# Fitting two helices against a bacterial deaminase

The chemical problem at this site is how to cover an uneven surface of β-strands and loops, where hydrophobic side chains lie beside charged ones that are costly to strip of water. The target is a bacterial reactive intermediate/imine deaminase, and the binder is an 84-residue miniprotein that meets it with two helices.

Target sequence: MKIETITTPEAPKAIGPYSQALKVHDCHSSIAAGLIFVSGQLPMDPESAIITGQNISEQTQRCLMNIMAILKAANATINQILKVTVFMTDLAGFNEFNSVYEKFMGNHKPARACVQVNALPKGAMIEIDAIALGTMEDEA

Starting binder: GGDSDMKTIRLTLNEDILEKLAERFVKLAKKKEKTEKDFNELDILAAAIEAMLTALASDDDIDSVTVTLTLFNGQIVEVEVERN

Structure prediction before any mutation:
């Protein structure tokens, strides 16, 4: 079993004692391709780390783009997501969030939890984390 | 329980146990129809696995980790990690 830190400049930098994602791999079972744990993504611009988007739809799009960038750096796609947790400051925006989410996921239906919280860092309206399957690496 | 909604789950994990928990997580996540208990178990497994992975990634000298989850009304309210 190996633990790999995933890093990409195409998602907001991990500032502090955490990683953009961790991948566990070299397993022998139904997780032979491994698991990827993506840290909660705020709707931050990857370079400036400023919240982008003036509404829940735009912020949802930014969060999901950040998740996709991290998954890409781990050689994975959004279709490999098994579980998503969504944190929102106001569940009245659920339908707007869900419309964007459905466009990103298409026919893919991961397990999903959606929770209202009092506040999120930097005044964000939404934060999204994900757990995904890894990809079997090619052998030469 | 009925008159106490605070619970503690304590797991001592090594690489073999971590793999078994990850296998359970994948199996449960792929289940077509999930109960509320299934979703609660997914949350517990995810928290335990992530806590252990974070500890192992930060310290290459760890053989095992004890993760303590404190739940209130089925919701995780605290995660503690001990190195062994």

All structures and binding changes here come from computation, and none is measured in the lab. Each trial mutates the best design so far, called the parent. Mutations are always in the binder.

## The ends of the helices

Trial 1. For the K30->Y variant, the predicted strength of binding stays about the same, and the parent stands. Late in helix 1, lysine and tyrosine both rest against target L82, so the ring seems to add little to what the lysine's carbon chain supplies.

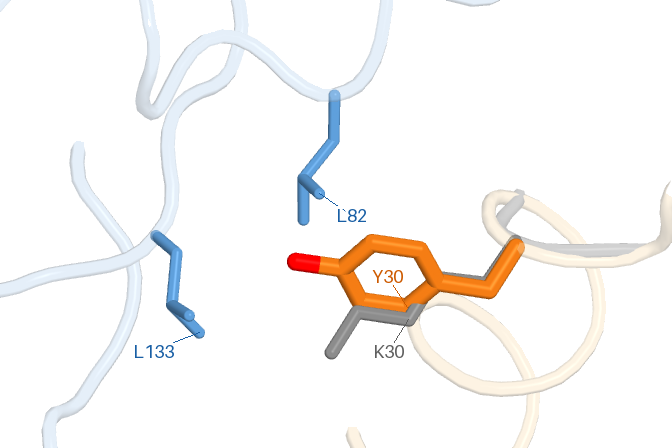
K30->Y near target L82 and L133, with the old side chain gray, the new one orange and target residues blue. Throughout, dashed lines are the polar contacts of just the one model drawn; the text counts only contacts that most of the models share.

Trial 2. Introduced into this binder, L56->Y is a predicted setback. Tyrosine keeps the leucine's contact with target I3, late in helix 2, but binder E50 loses target F37. The larger, more polar side chain may shift the helix.

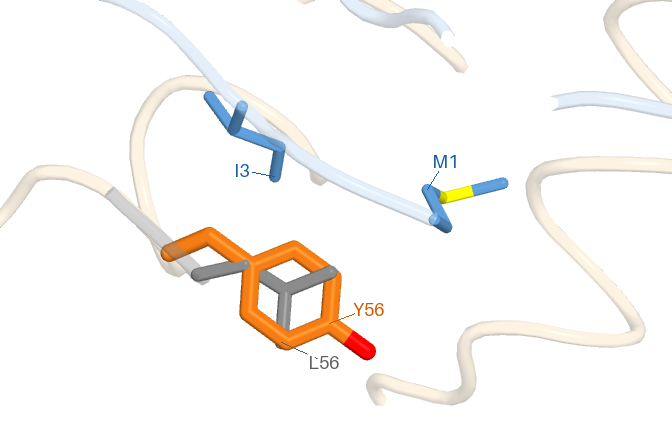
L56->Y beside target M1 and I3.

Trial 3. Binding is computed for L56->E, which hurts it badly. Where leucine meets target I3, the variant has no reliable bound arrangement. A carboxylate is a poor partner for isoleucine, and both replacements suggest that this position prefers an aliphatic group.

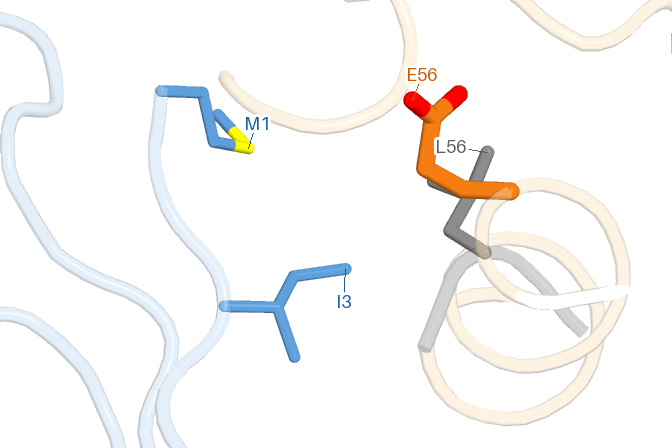
L56->E beside target M1 and I3.

## The core over the strands

Trial 4. L42->I/I49->A/L53->V is predicted to come out ahead of the parent, and all three mutations are carried forward. Binder I42 keeps target K83 and adds A111, while A49 still meets target F37. V53 retains target V24 and F37 and trades I3 for L22. Binder D43 and A46 now lie against target K83, and E19 hydrogen-bonds to the backbone of target S29. Smaller side chains may let helix 2 settle closer, though no single mutation can take the credit.

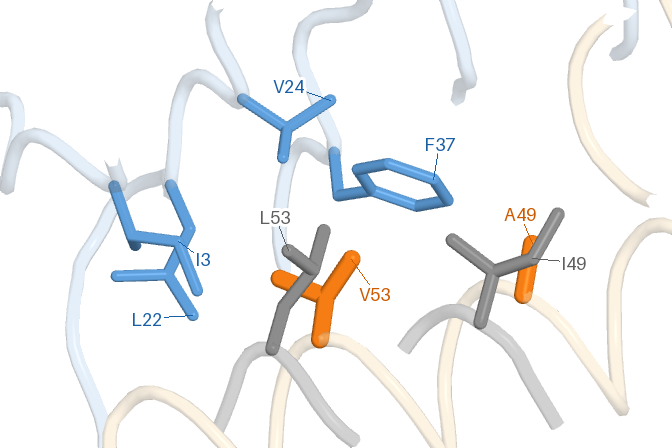
L53->V and I49->A against target I3, L22, V24 and F37.

Trial 5. With A22->F/F25->W/A46->R in place, the binder is expected to bind far worse. In the parent, A22 grazes target I31 and L35, F25 lies on target L82, K83 and I131, and A46 meets target K83. The variant cannot be placed with confidence. Crowding is plausible, as is repulsion between arginine and lysine, but these causes cannot be separated.

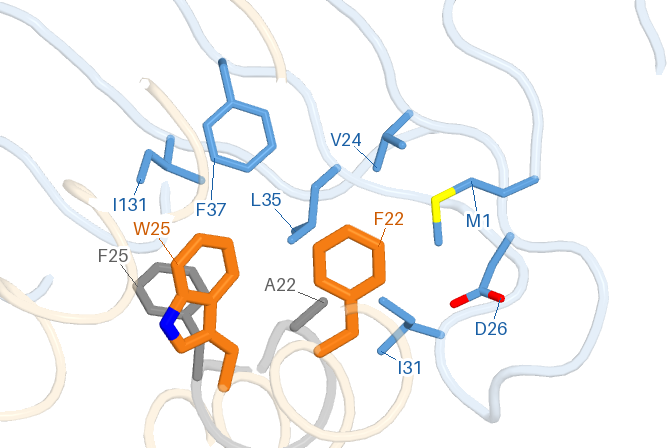
F25->W and A22->F laid onto the parent's pose, near target V24, I31, L35, F37 and I131.

Trial 6. For the A49->F variant, predicted binding weakens sharply. Alanine sits against target F37, whereas phenylalanine yields no dependable pose. Two aromatic rings can pair well, but there is probably too little room here.

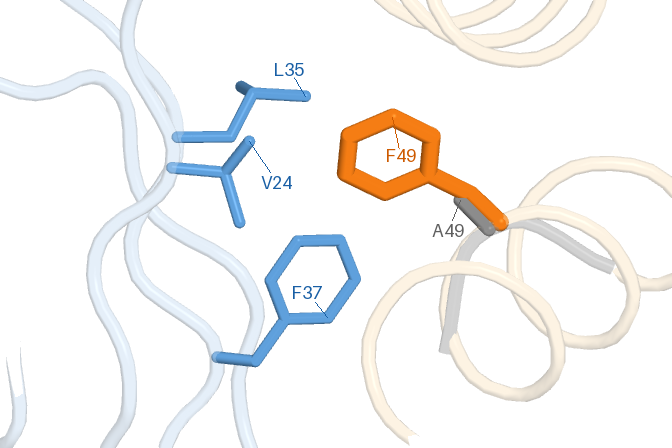
A49->F facing target V24, L35 and F37.

Trial 7. Introduced into helix 2, E50->M is a setback for modelled binding. Glutamate and methionine both touch target F37, so the contacts do not explain the loss.

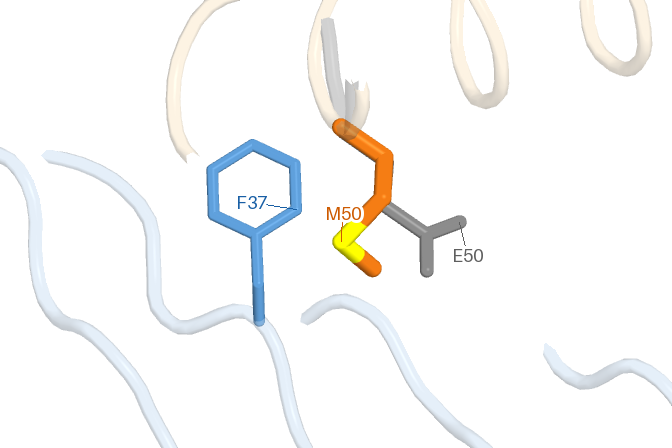
E50->M beside target F37.

## The loop and the lysine

Trial 8. Binding is modelled for E23->S, which neither helps nor hurts appreciably, so the parent stays. Binder E23 hydrogen-bonds to target S29 and S30. Serine keeps only a bond to S30, and binder D43 no longer leans on target K83. These loop bonds may be worth little because water competes for them.

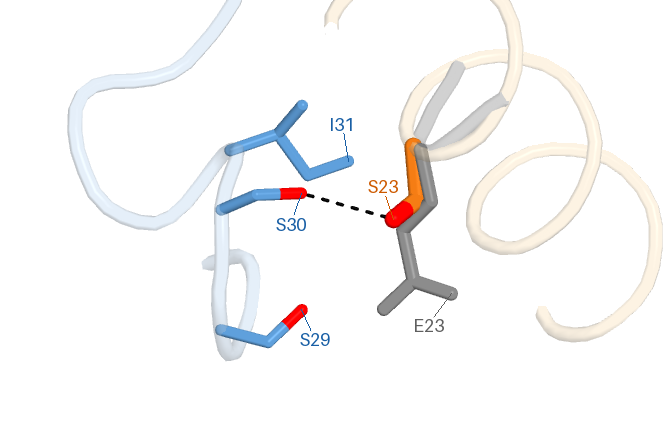
E23->S by target S29, S30 and I31.

Trial 9. A46->S is predicted to fall behind the parent. Alanine rests on target K83, while serine only brushes target F37, K83 and I131. Despite small gains elsewhere, binder E19, V26 and D43 each lose a contact. A hydroxyl probably pays to shed water in this tight, largely nonpolar spot.

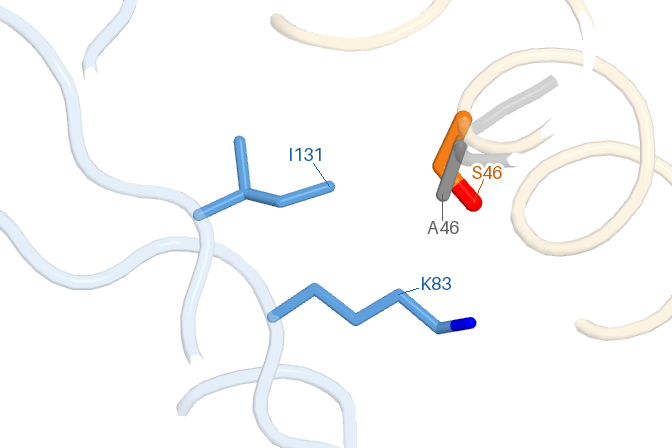
A46->S near target K83 and I131.

Trial 10. With E19->Q in place, the binder is expected to bind about as well, and the parent is kept. The backbone hydrogen bond moves from target S29 to H28, and glutamine also reaches target M1 and I31. Binder E15 gains a bond to the backbone of target M1, while D43 loses its packing against target K83. The charge at binder position 19 appears dispensable.

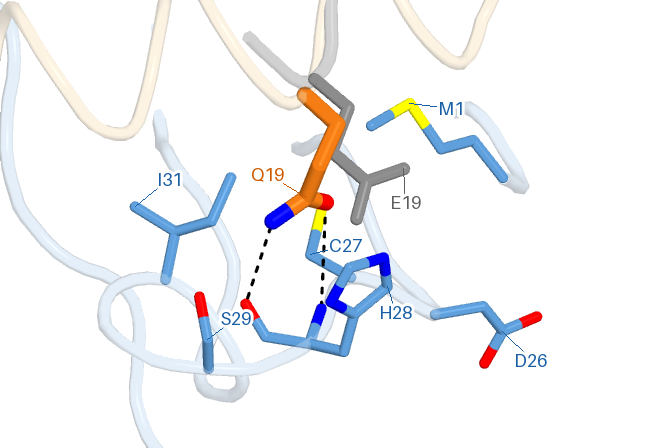
E19->Q among target M1, H28, S29 and I31.

## The inward faces of both helices

Trial 11. For the A22->Y variant, predicted binding drops steeply. Alanine scarcely reaches target I31 and L35. Tyrosine meets target C27 and L35, but binder A46 comes away from target K83, as though the rigid ring props the binder off the surface.

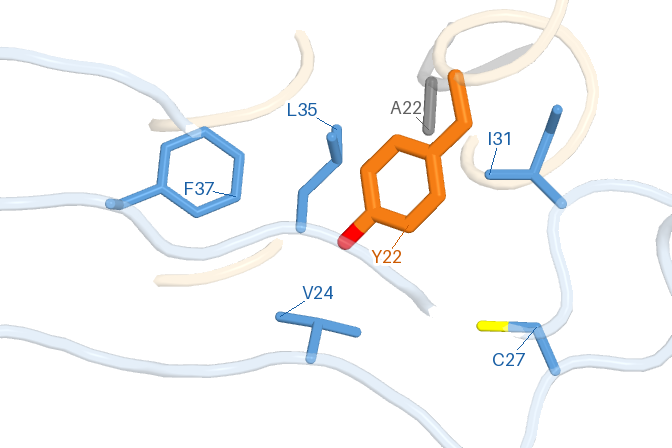
A22->Y among target V24, C27, I31, L35 and F37.

Trial 12. Introduced together, L18->F/E23->D/A46->L are a large predicted setback. In the parent, these positions meet target M1, the S29–S30 loop and K83, respectively. No credible complex emerges for the variant, and this trial alone cannot assign the blame.

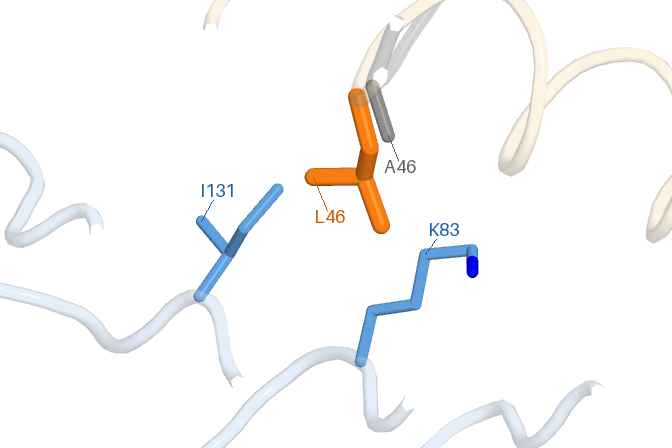
A46->L laid onto the parent's pose, near target K83 and I131.

Trial 13. Binding is computed for A29->M, which harms it severely. Binder A29 lies against target L82, and with methionine the pose becomes uncertain. The space probably fits little more than a methyl group.

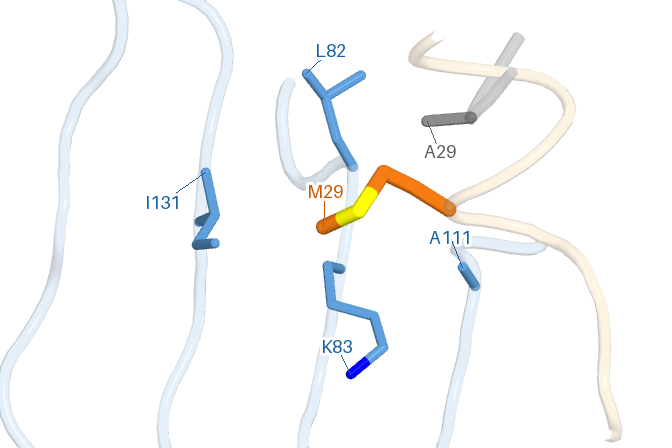
A29->M near target L82, K83, A111 and I131.

Trial 14. E50->Y is expected to finish far behind the parent. Glutamate touches target F37, but tyrosine leaves no trustworthy pose. Since methionine also loses ground, this position may prefer a charged, water-friendly tip to more hydrophobic surface.

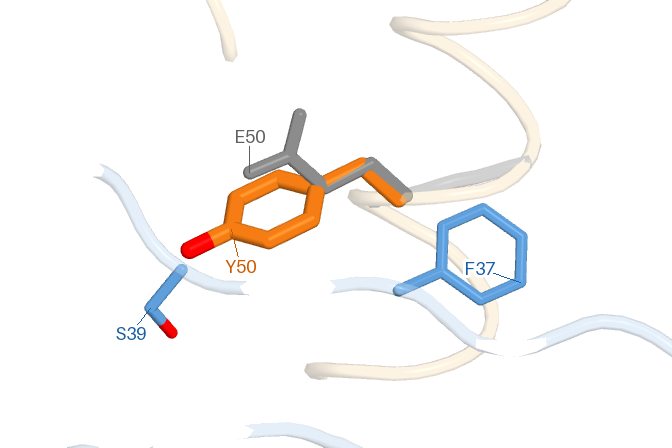
E50->Y laid onto the parent's pose, near target F37 and S39.

Trial 15. With E19->Q/F39->Y/V53->L in place, the binder is predicted to bind much worse. Binder Q19 only skims the target's loop, Y39 keeps target A111, and L53 adds target I3 to the valine's contacts. Binder D43 and A46 both lose their packing on target K83. Because E19->Q alone is neutral, suspicion falls on the two enlarged side chains or on the combination.

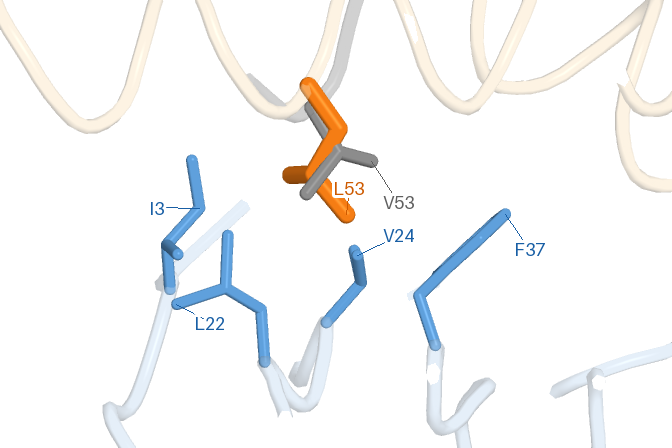
V53->L against target I3, L22, V24 and F37.

Trial 16. For the E23->H/F25->Q/F39->N variant, expected binding falls a long way. The parent has E23 bonded to the target's loop, F25 on target L82, K83 and I131, and F39 on target A111. The variant finds no convincing pose. Exchanging both rings for amides plausibly removes needed hydrophobic cover, though no mutation is isolated.

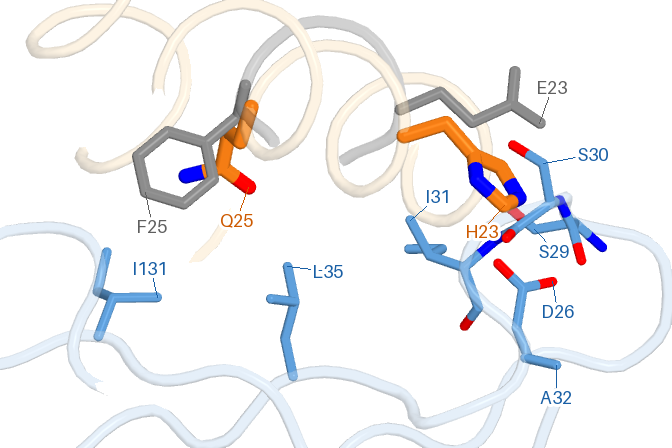
F25->Q and E23->H laid onto the parent's pose, near target S29, S30, I31, L35 and I131.

Trial 17. Introduced alone, A46->L is a major setback for predicted binding. Alanine fits against target K83, while leucine gives no reliable placement, probably through crowding. This mutation could by itself account for trial 12.

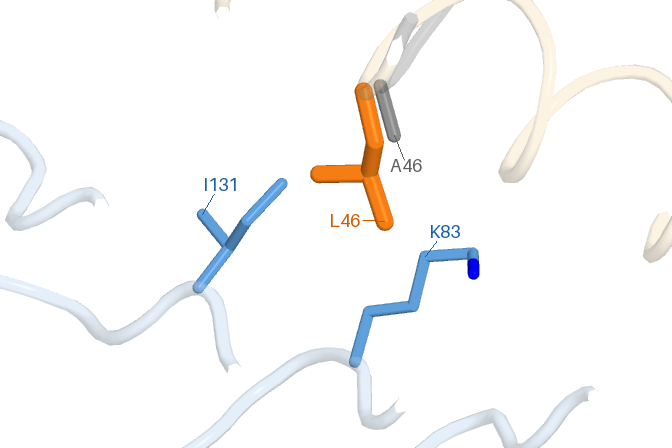
A46->L alone, laid onto the parent's pose beside target K83 and I131.

Trial 18. Binding is modelled for A22->M, which helps, and the mutation is carried forward. Where alanine hardly reaches the target, methionine nestles against target V24, I31 and L35. Its flexible chain apparently fills a hollow that rings fit poorly. The gain comes even though binder E19 loses its backbone bond and binder E50 leaves target F37 and nears the like charge of target D129.

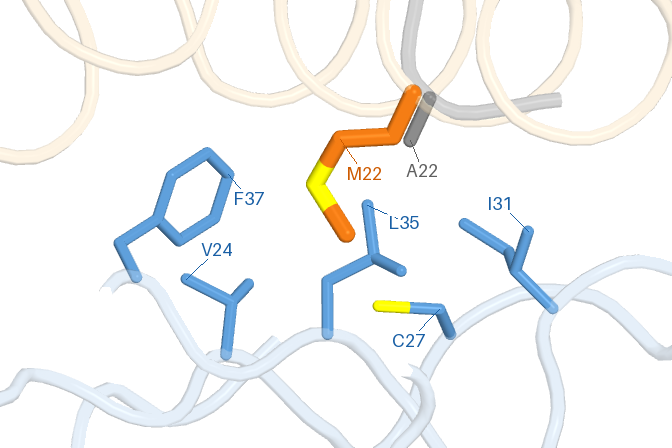
A22->M among target V24, C27, I31, L35 and F37.

Trial 19. T54->Q is predicted to come out ahead of the parent and is kept. In helix 2, threonine has no lasting target contact, and glutamine only grazes target L22. Elsewhere, binder E19 bonds to the backbone of target H28, V26 gains target L82, and E50 regains target F37. The benefit may be indirect, since glutamine suits a helix better than threonine does.

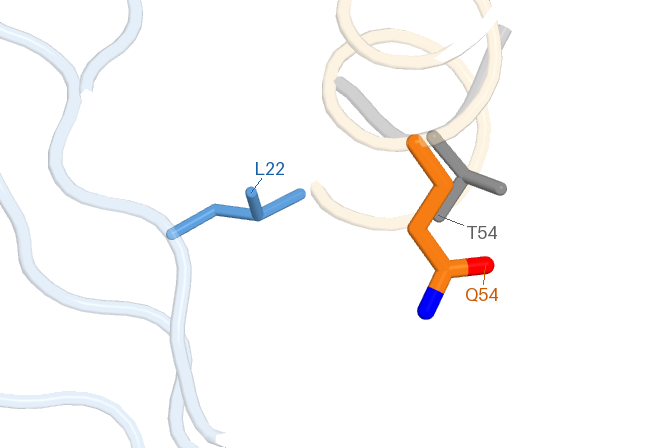
T54->Q beside target L22.

## The whole interface

The best design carries A22->M/L42->I/I49->A/L53->V/T54->Q. It is predicted to bind far better than the start, with a confidently modelled interface.

Final binder: GGDSDMKTIRLTLNEDILEKLMERFVKLAKKKEKTEKDFNEIDILAAAAEAMVQALASDDDIDSVTVTLTLFNGQIVEVEVERN

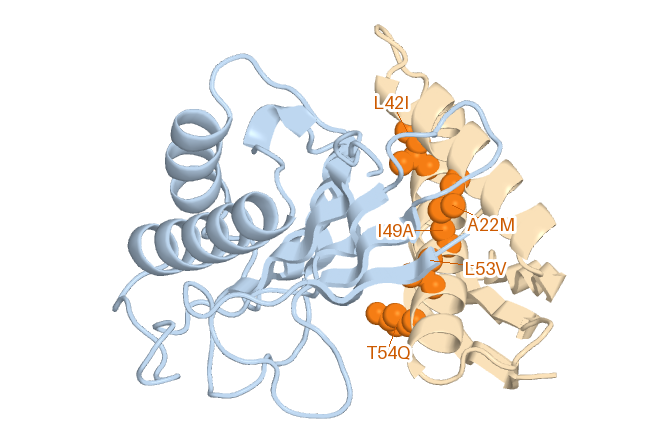
The final complex, with the target pale blue, the binder pale orange and the side chains that differ from the start as orange spheres.

The predictions favor hydrophobic side chains sized to their spaces. On binder helix 1, flexible M22 covers target V24, I31, L35 and F37, while F25 and V26 extend the patch to target L82. On helix 2, compact V53 and aliphatic L56 cover the region around target I3, and F39 and I42 meet target A111, beside the salt bridge from binder D43 to target K83. Several of these residues change only in groups or not at all, so their individual worth remains uncertain.

At the margins, the predictions favor glutamate at binder position 50 and glutamine at 54, and they tolerate the single substitutions tried at 19, 23 and 30. They favor alanine at binder positions 29, 46 and 49, where the helices appear to lie close to the target. The changes to avoid are added bulk at those alanines, a hydroxyl at 46, tyrosine at 22, hydrophobic replacements at 50, and a ring or negative charge at 56.